Mutations in a minibinder against tetrahydropyridine dicarboxylate N-succinyltransferase

A site built from loops poses a mixed chemical problem: a binder must cover exposed nonpolar side chains while leaving the charges and backbone groups between them either paired or in water. Here the site lies on bacterial 2,3,4,5-tetrahydropyridine-2,6-dicarboxylate N-succinyltransferase, and the binder is a 70-residue minibinder. All structures are predicted, and every change in binding is a computational model's assessment of them rather than a measurement.

Target sequence: MVREDFNKAGFRYVPNAVIRKSAFVAKNAVVMPSFINIGAYVDEGTMVDTWATVGSCAQIGKNVHLSGGVGIGGVLEPLQASPTIIEDNCFIGARSEIVEGVIVEQNSVISMGVYMVKVRGYMIEKKMR

Starting binder sequence: MKYKLEIIEDGDDKVYQLYDEDDNYLASAVVFFNSENPKYVITGKFPKEHKEKIREIIKEYEPDVEEVKV

In silico complex, binder last:
């Protein structure tokens, strides 16, 4: 399901933004055409720029900038215990992908085109061949 | 403390959002029913007391659904 009553939420949006009914977007956020999935939380003042994706259960802090085409990983397929967390005041450069389980600590600047993964014991070893 | 609970049905799944009496966001969890073995995920690094409260709530409302394990 998607949200249809954007005007009373206190955030600014642009047509073609799709926000799941169960996602939360706080006041003073700006949401460009983008997708915000189930259980995601976008805190005050954050910019979700054009064609960014905020994955399921992801938690985006205050005053974050998710630049165009940024992918923030979700917890579905396979179901994961550790949502993606972007802490306050981070800048995530365009076309970057931050996958589930990653925590980008407050005040970080991530360049454009960066792919960030969490190191996991046996799973990471298989992928790091 | 007194809590406000919001339960949001979204497709086949439910989102539990927990607030205090002043509407501060305390915790949330998503219950995913669209798999063979329904599970729930606590959506963030909430303080231990808030995580334990949402676990208690999920156990009351969804007694047969377990938390996703690492």
């Amino acid at each position: 399901m998607v949200r249809e009553d954007f005007n009373k939420a206190g955030f600014r949006y642009v047509p073609n933004a799709v926000i799941r009914k169960s996602a939360f977007v706080a006041k003073n956020a700006v949401v460009m055409p983008s997708f915000i999935n189930i259980g995601a939380y976008v805190d005050e003042g954050t910019m979700v720029d054009t064609w960014a994706t905020v994955g399921s259960c992801a938690q985006i802090g205050k005053n974050v900038h998710l630049s165009g085409g940024v992918g923030i990983g979700g917890v579905l397929e396979p179901l994961q215990a550790s949502p993606t967390i972007i802490e306050d005041n981070c800048f995530i450069g365009a076309r970057s992908e931050i996958v589930e389980g990653v925590i980008v600590e407050q005040n970080s600047v991530i360049s454009m085109g960066v792919y960030m993964v969490k190191v996991r014991g046996y799973m990471i070893e298989k992928k790091m061949r | 403390m007194k809590y406000k609970l919001e339960i949001i049905e979204d497709g086949d799944d439910k989102v539990y959002q927990l607030y205090d009496e002043d509407d501060n966001y305390l915790a949330s969890a998503v219950v995913f029913f669209n798999s063979e073995n329904p599970k729930y995920v606590i959506t963030g690094k909430f303080p231990k007391e808030h995580k334990e409260k949402i676990r208690e709530i999920i156990k009351e409302y969804e007694p047969d659904v377990e938390e996703v394990k690492v």

At the start, the binder's strands lay Val15, Val30, Phe32 and Val41 across a surface that includes target Ile38, Cys57, Val75, Leu76 and Leu79, while binder Asp10 forms a salt bridge with target Arg20. Each candidate mutates the binder and is built on, and compared with, the best design so far.

The first candidate combines Y25F and F46V, both in loops. Binder Tyr25 rests on target Tyr41 and hydrogen-bonds to target Gln59, which binder Phe46 only grazes. Predicted affinity is essentially unchanged, and the starting design stays. Phe25 gives up the hydrogen bond and lies against target Phe24 and Tyr41, while Val46 makes no lasting contact. The hydroxyl may be dispensable, or new packing may offset its loss.

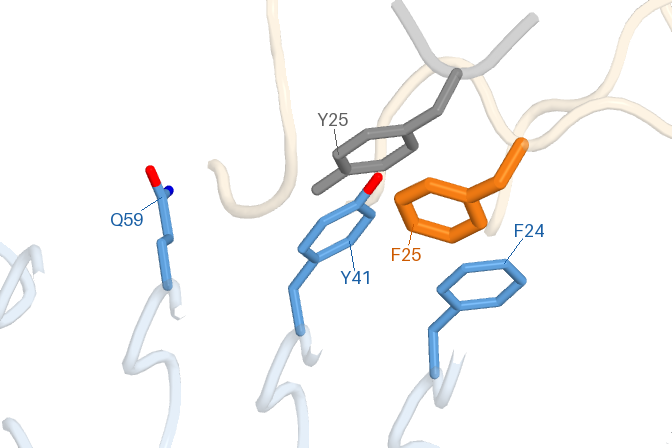
Y25F beside target Phe24, Tyr41 and Gln59, with the old side chain in gray, the new one in orange and target residues in blue. Each close-up shows one of several predicted models, with close polar atoms joined by dashes; the text goes by what most predictions agree on, which may be fewer bonds.

V30I alters a strand 3 valine that sits against target Ile38 and Cys57. Predicted binding is weaker, and the mutation is dropped. No reliable pose emerges, so contacts cannot explain the result, although the position may lack room for an extra carbon.

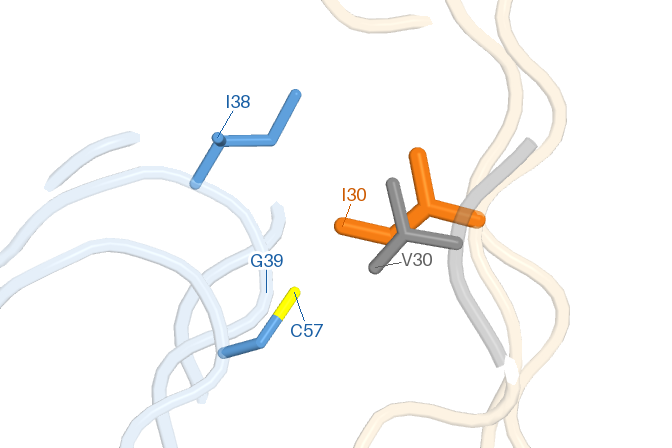
V30I with target Ile38, Gly39 and Cys57.

P47F replaces a helix 1 proline that has no consistent contact with the target. Predicted affinity rises, making this the best design so far. Phe47 reaches target Ile85, which binder Lys45 releases. Elsewhere, binder Asp10 engages target Arg20 and Lys21 more fully, and binder Phe32 meets target Ile38. The aromatic ring probably covers surface that proline cannot reach, and may help seat the rest of the binder.

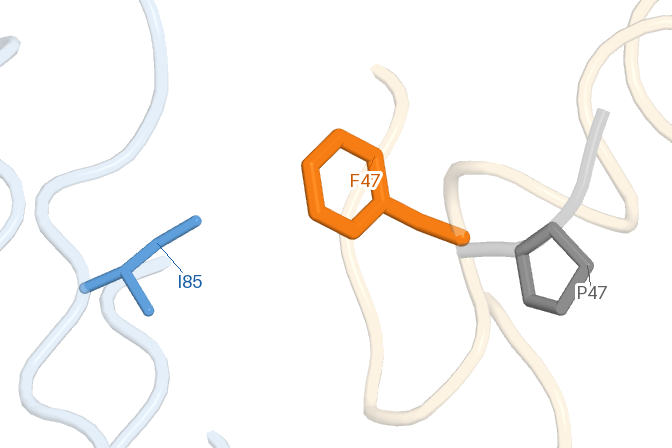
P47F near target Ile85, with the old binder laid onto the new pose.

The next candidate pairs D13E in strand 2 with T43V in strand 4. Binder Asp13 touches target Ile38. Binder Thr43 lies against target Cys57 and Pro83 and hydrogen-bonds to the Cys57 backbone and to Gln59. Predicted affinity falls, so neither is kept. Glu13 still touches Ile38, but Val43 retains only its packing against Cys57, and binder Val15, Val30 and Val41 lose contacts. Valine matches threonine's shape without its hydroxyl, making the lost hydrogen bonds a plausible cause, though D13E may contribute.

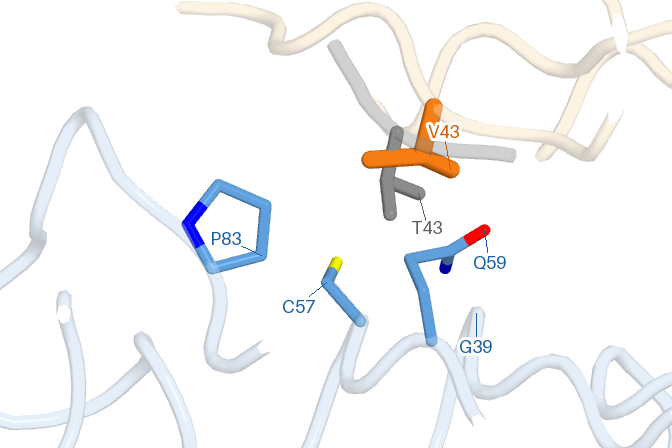
T43V among target Gly39, Cys57, Gln59 and Pro83.

I8Q and D13Q put glutamines in place of binder Ile8, which leans from strand 1 onto target Lys21 and Ser22, and binder Asp13, beside target Ile38. The pair weakens predicted binding and is set aside. Gln13 keeps its contact, whereas Gln8 only brushes Lys21, and nearby packing by binder Asp10 and Val15 thins. A looser fit at this edge may be responsible.

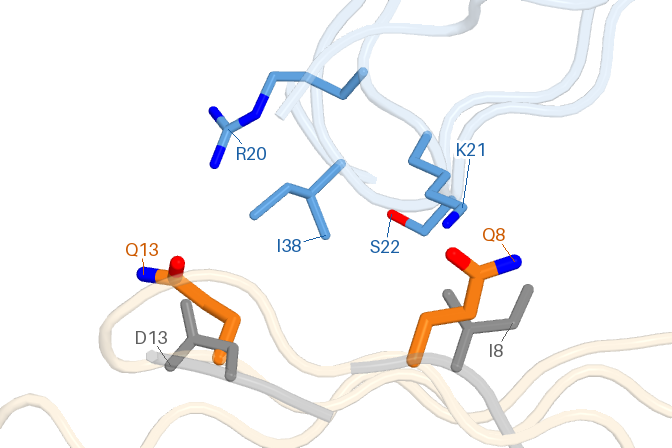
I8Q and D13Q with target Arg20, Lys21, Ser22 and Ile38.

I8Y and T43Q revisit the isoleucine on target Lys21 and Ser22 and the threonine bonded to target Cys57 and Gln59. Predicted binding is weaker, and both are discarded. The pose shifts: Tyr8 hydrogen-bonds to the backbone of target Ser22, Gln43 bonds to that of target Ser22, Gly39 and Ala40, and binder Asp10 loses contacts with target Arg20 and Lys21. The new bonds apparently do not repay the disruption of the earlier arrangement.

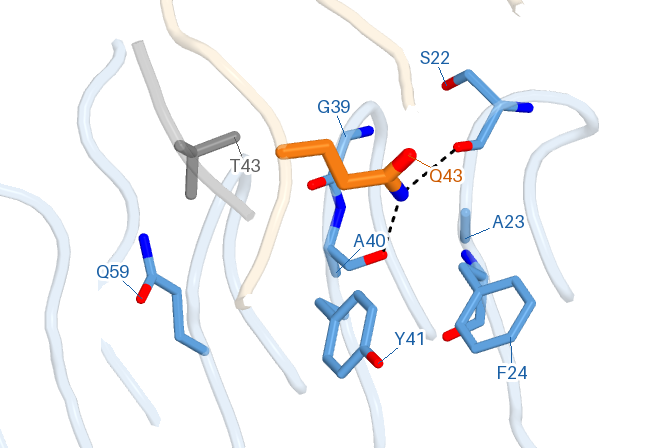
T43Q with target Ser22, Gly39, Ala40, Tyr41, Gln59 and their neighbors.

V68A and V70Q change the binder's C-terminal loop, where Val68 touches target Leu79 and Gln80 and Val70 has no stable partner. Predicted affinity rises, and both join P47F in the best design so far. Ala68 fits against target Leu79 and Ala81, and Gln70 lightly touches target Ala81 and Ser82. A smaller residue may let the tail settle, and a polar one may suit its exposed end, but their effects cannot be separated.

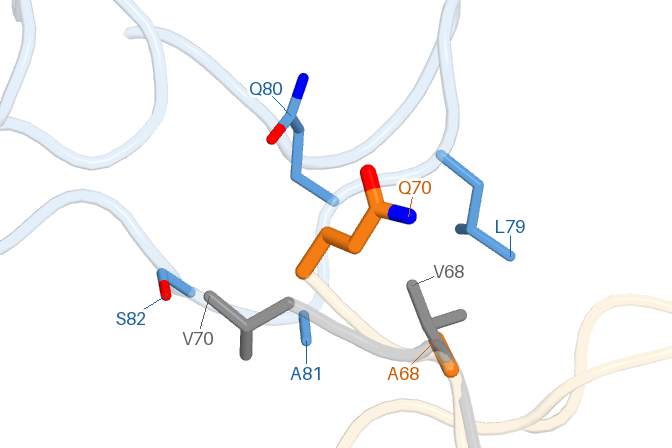
V68A and V70Q along target Leu79, Gln80, Ala81 and Ser82.

E9F comes with K69E. In strand 1, the backbone of binder Glu9 hydrogen-bonds to target Lys21, and in the tail, Lys69 skims target Ala81. Predicted affinity holds about level, and neither is adopted. Phe9 makes only glancing contact with target Met1 and Lys21, so its ring probably buries little. Glu69 forms a backbone-to-backbone hydrogen bond with Ala81, without evident net benefit.

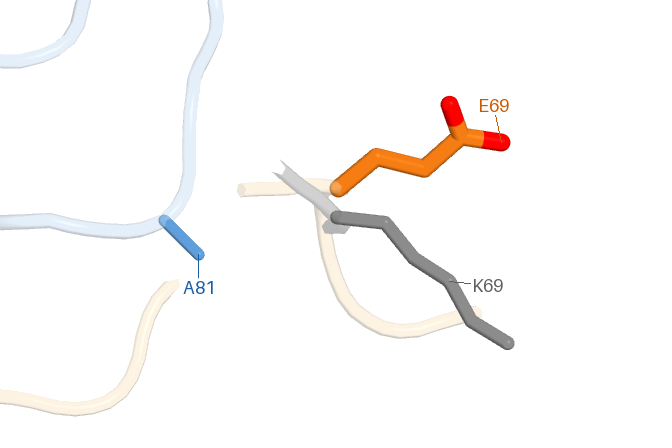
K69E beside target Ala81.

V41F and F47R replace a strand 4 valine that contacts target Cys57 and Val75, and the helix phenylalanine, now lying on target Gln59 and Ile85. Predicted affinity falls steeply, and the candidate is rejected. Phe41 keeps the valine's partners, but Arg47 finds no steady contact and binder Thr43 loses its hydrogen bonds to Cys57 and Gln59. Bulk at 41 could wedge the surfaces apart, and removing the ring at 47 could undo the earlier gain.

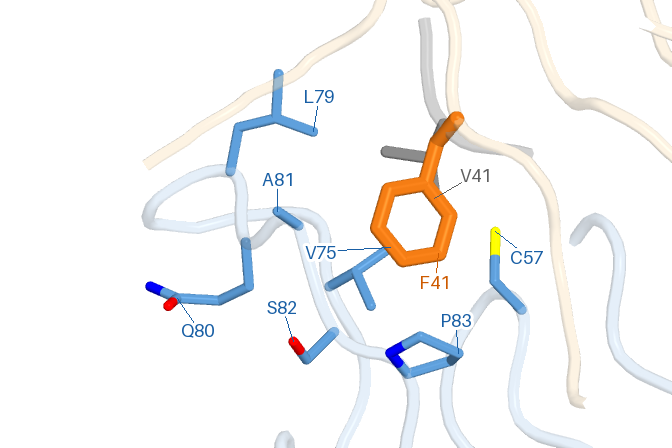
V41F with target Cys57, Val75 and Leu79 through Pro83.

F47Y and K69Y introduce tyrosines at the ring on target Gln59 and Ile85 and at the tail lysine near target Ala81. Predicted binding is about as strong as before, so the best design so far stands. Tyr47 contacts Gln59 but not Ile85, and Tyr69 pairs backbones with Ala81. This suggests that an aromatic ring at 47 matters more than the particular contact with Ile85.

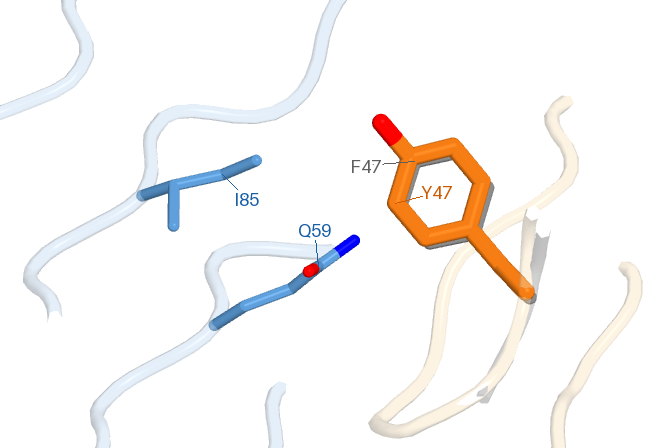
F47Y with target Gln59 and Ile85.

S35L changes a loop serine with no regular target contact, and the accompanying K39G removes a strand 4 side chain that lies on target Leu79. Predicted binding is stronger, and both are carried forward. Leu35 covers target Leu76 and Leu79. Gly39 scarcely reaches Leu79, but binder Val41 now meets it. Burying leucine against leucine is a likely benefit, and removing the lysine may make room, though neither mutation is tested alone.

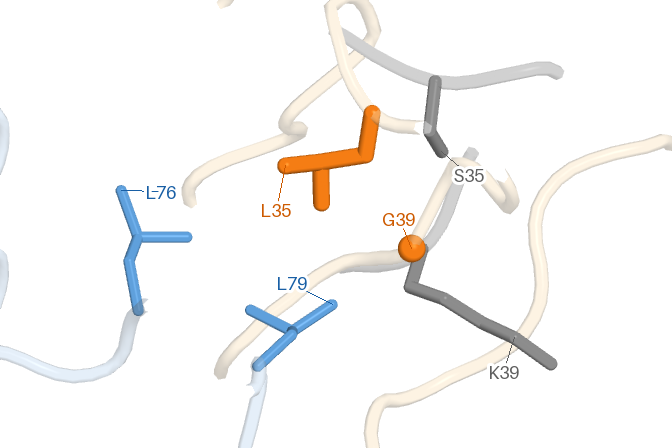
S35L and K39G beside target Leu76 and Leu79.

E9A is paired with F32Y. Binder Glu9 now only grazes target Lys21, whereas binder Phe32, in strand 3, nestles among target Ile38, Cys57, Val75, Leu76 and Leu79. Predicted affinity falls, and the pair is dropped. Ala9 stays peripheral, while Tyr32 gains a hydrogen bond to target Ser56 and loses Cys57. That bond may not cover the cost of placing a hydroxyl in nonpolar surroundings, although E9A cannot be excluded.

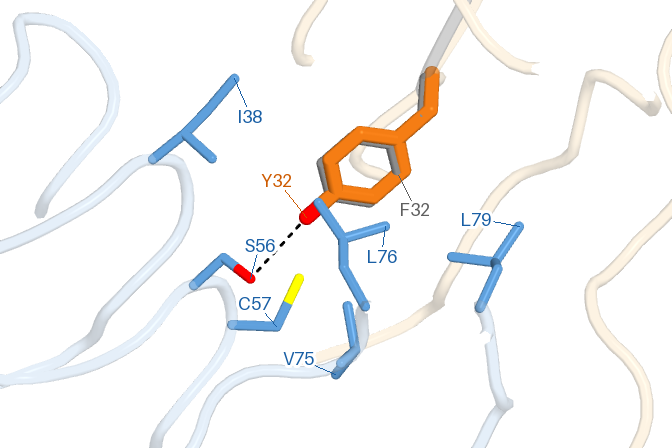
F32Y among target Ile38, Ser56, Cys57, Val75, Leu76 and Leu79.

D13N and Y19F both lie in binder strand 2, where Asp13 contacts target Ile38 and Tyr19 just reaches target Arg3 and Phe24. There is little change in predicted affinity, and neither is retained. Phe19 settles against Phe24 as Asn13 eases away from Ile38, so small effects may cancel.

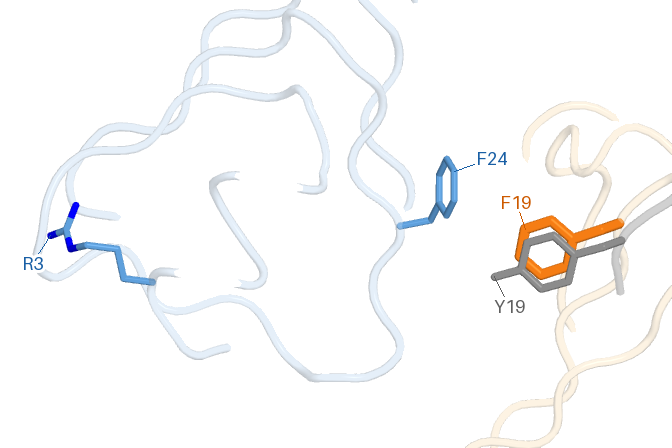
Y19F near target Arg3 and Phe24.

D22N and N37E alter the charges of binder loop residues that have no persistent target partners. Predicted binding stays much the same, and the mutations are left out. The new side chains also make no stable contact, which probably explains the indifference.

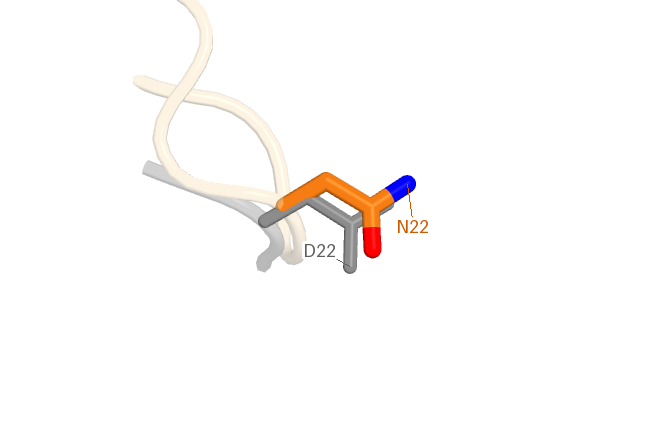
D22N, with no target residue close enough to be drawn.

K69E is now tried alone, in a design where binder Lys69 already pairs its backbone with that of target Ala81. Predicted affinity hardly moves, and lysine stays. Glu69 makes the same bond, as expected of an interaction that does not use the side chain.

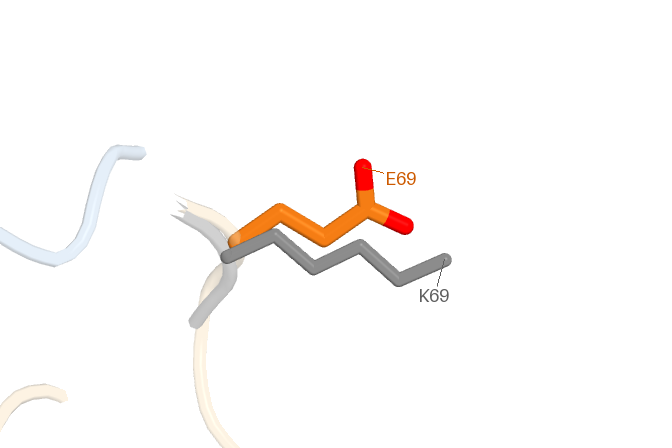
K69E, shown without target residues.

Y25F returns alongside L35F. In the binder's loops, Tyr25 rests on target Phe24 and Tyr41, and Leu35 on target Leu76 and Leu79. The result is weaker predicted binding, and neither is kept. Both phenylalanines retain the same partners, so the contacts offer no explanation. Because Y25F was tolerated earlier, a poorer fit of the ring at 35 is plausible, but that earlier test involved a different background and companion mutation.

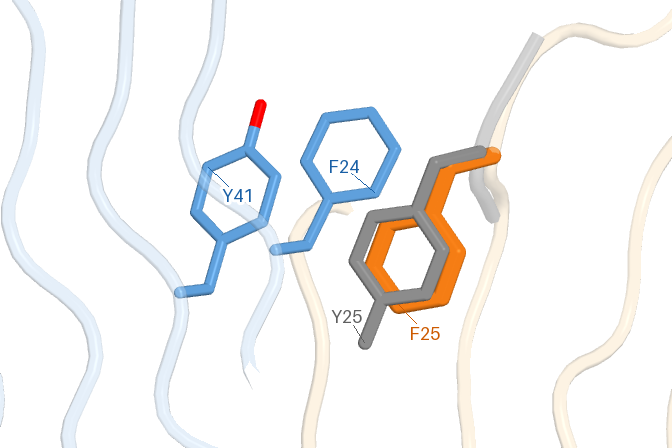
Y25F against target Phe24 and Tyr41.

D64E lengthens an acidic binder loop residue that makes no sustained contact with the target. Predicted affinity is effectively the same, and aspartate remains. Glu64 finds no partner either, consistent with a conservative change outside the interface.

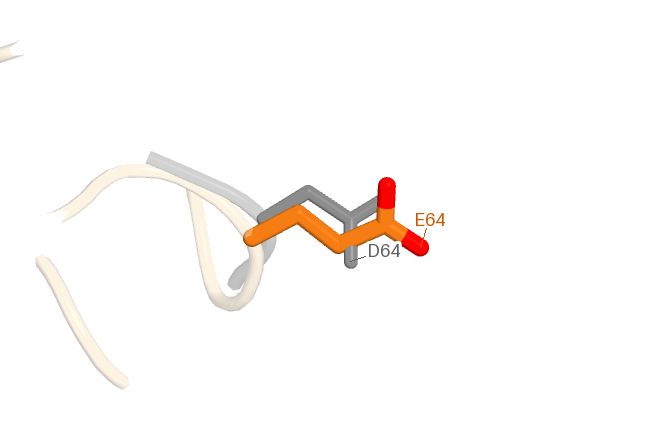
D64E, with no target residue near enough to show.

The best design overall carries S35L, K39G, P47F, V68A and V70Q. Its predicted binding is far stronger than that of the starting design, and its interface is modelled with confidence.

Final binder sequence: MKYKLEIIEDGDDKVYQLYDEDDNYLASAVVFFNLENPGYVITGKFFKEHKEKIREIIKEYEPDVEEAKQ

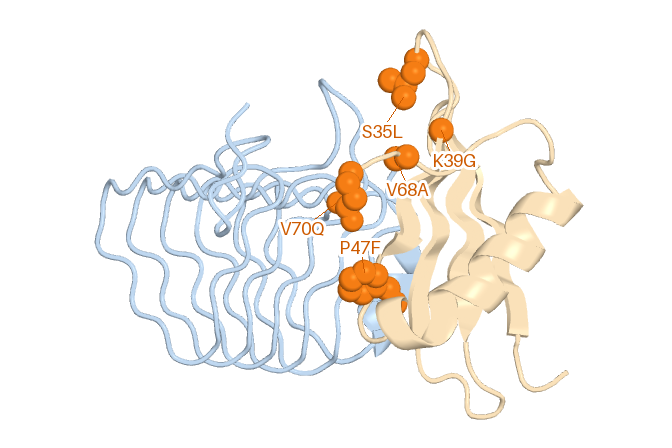
The final complex, with the target in pale blue, the binder in pale orange and side chains that differ from the start as orange spheres.

The predictions favor a closely fitted nonpolar center, with binder Val15, Val30, Phe32 and Val41 covering the surface around target Ile38, Cys57, Val75 and Leu79. They favor extending that cover with an aromatic ring at binder position 47, near target Gln59 and Ile85, and with Leu35, accompanied by Gly39, over target Leu76 and Leu79. Compact polar residues supply the modelled anchors: binder Asp10 at target Arg20 through Ser22, with binder Ile8 packed alongside, and binder Thr43 at target Cys57 and Gln59. In the binder's tail, small Ala68 and polar Gln70 are favored together, while position 69 bonds through its backbone and accepts varied side chains.

With the caveat that most mutations were tested in pairs, the predictions argue against extra bulk at binder positions 30, 35 and 41, a hydroxyl at 32, arginine at 47, glutamine or tyrosine at 8, and valine or glutamine at 43. The loop changes away from the interface bring no predicted gain, and added hydrogen bonds do not appear to compensate for disturbed packing.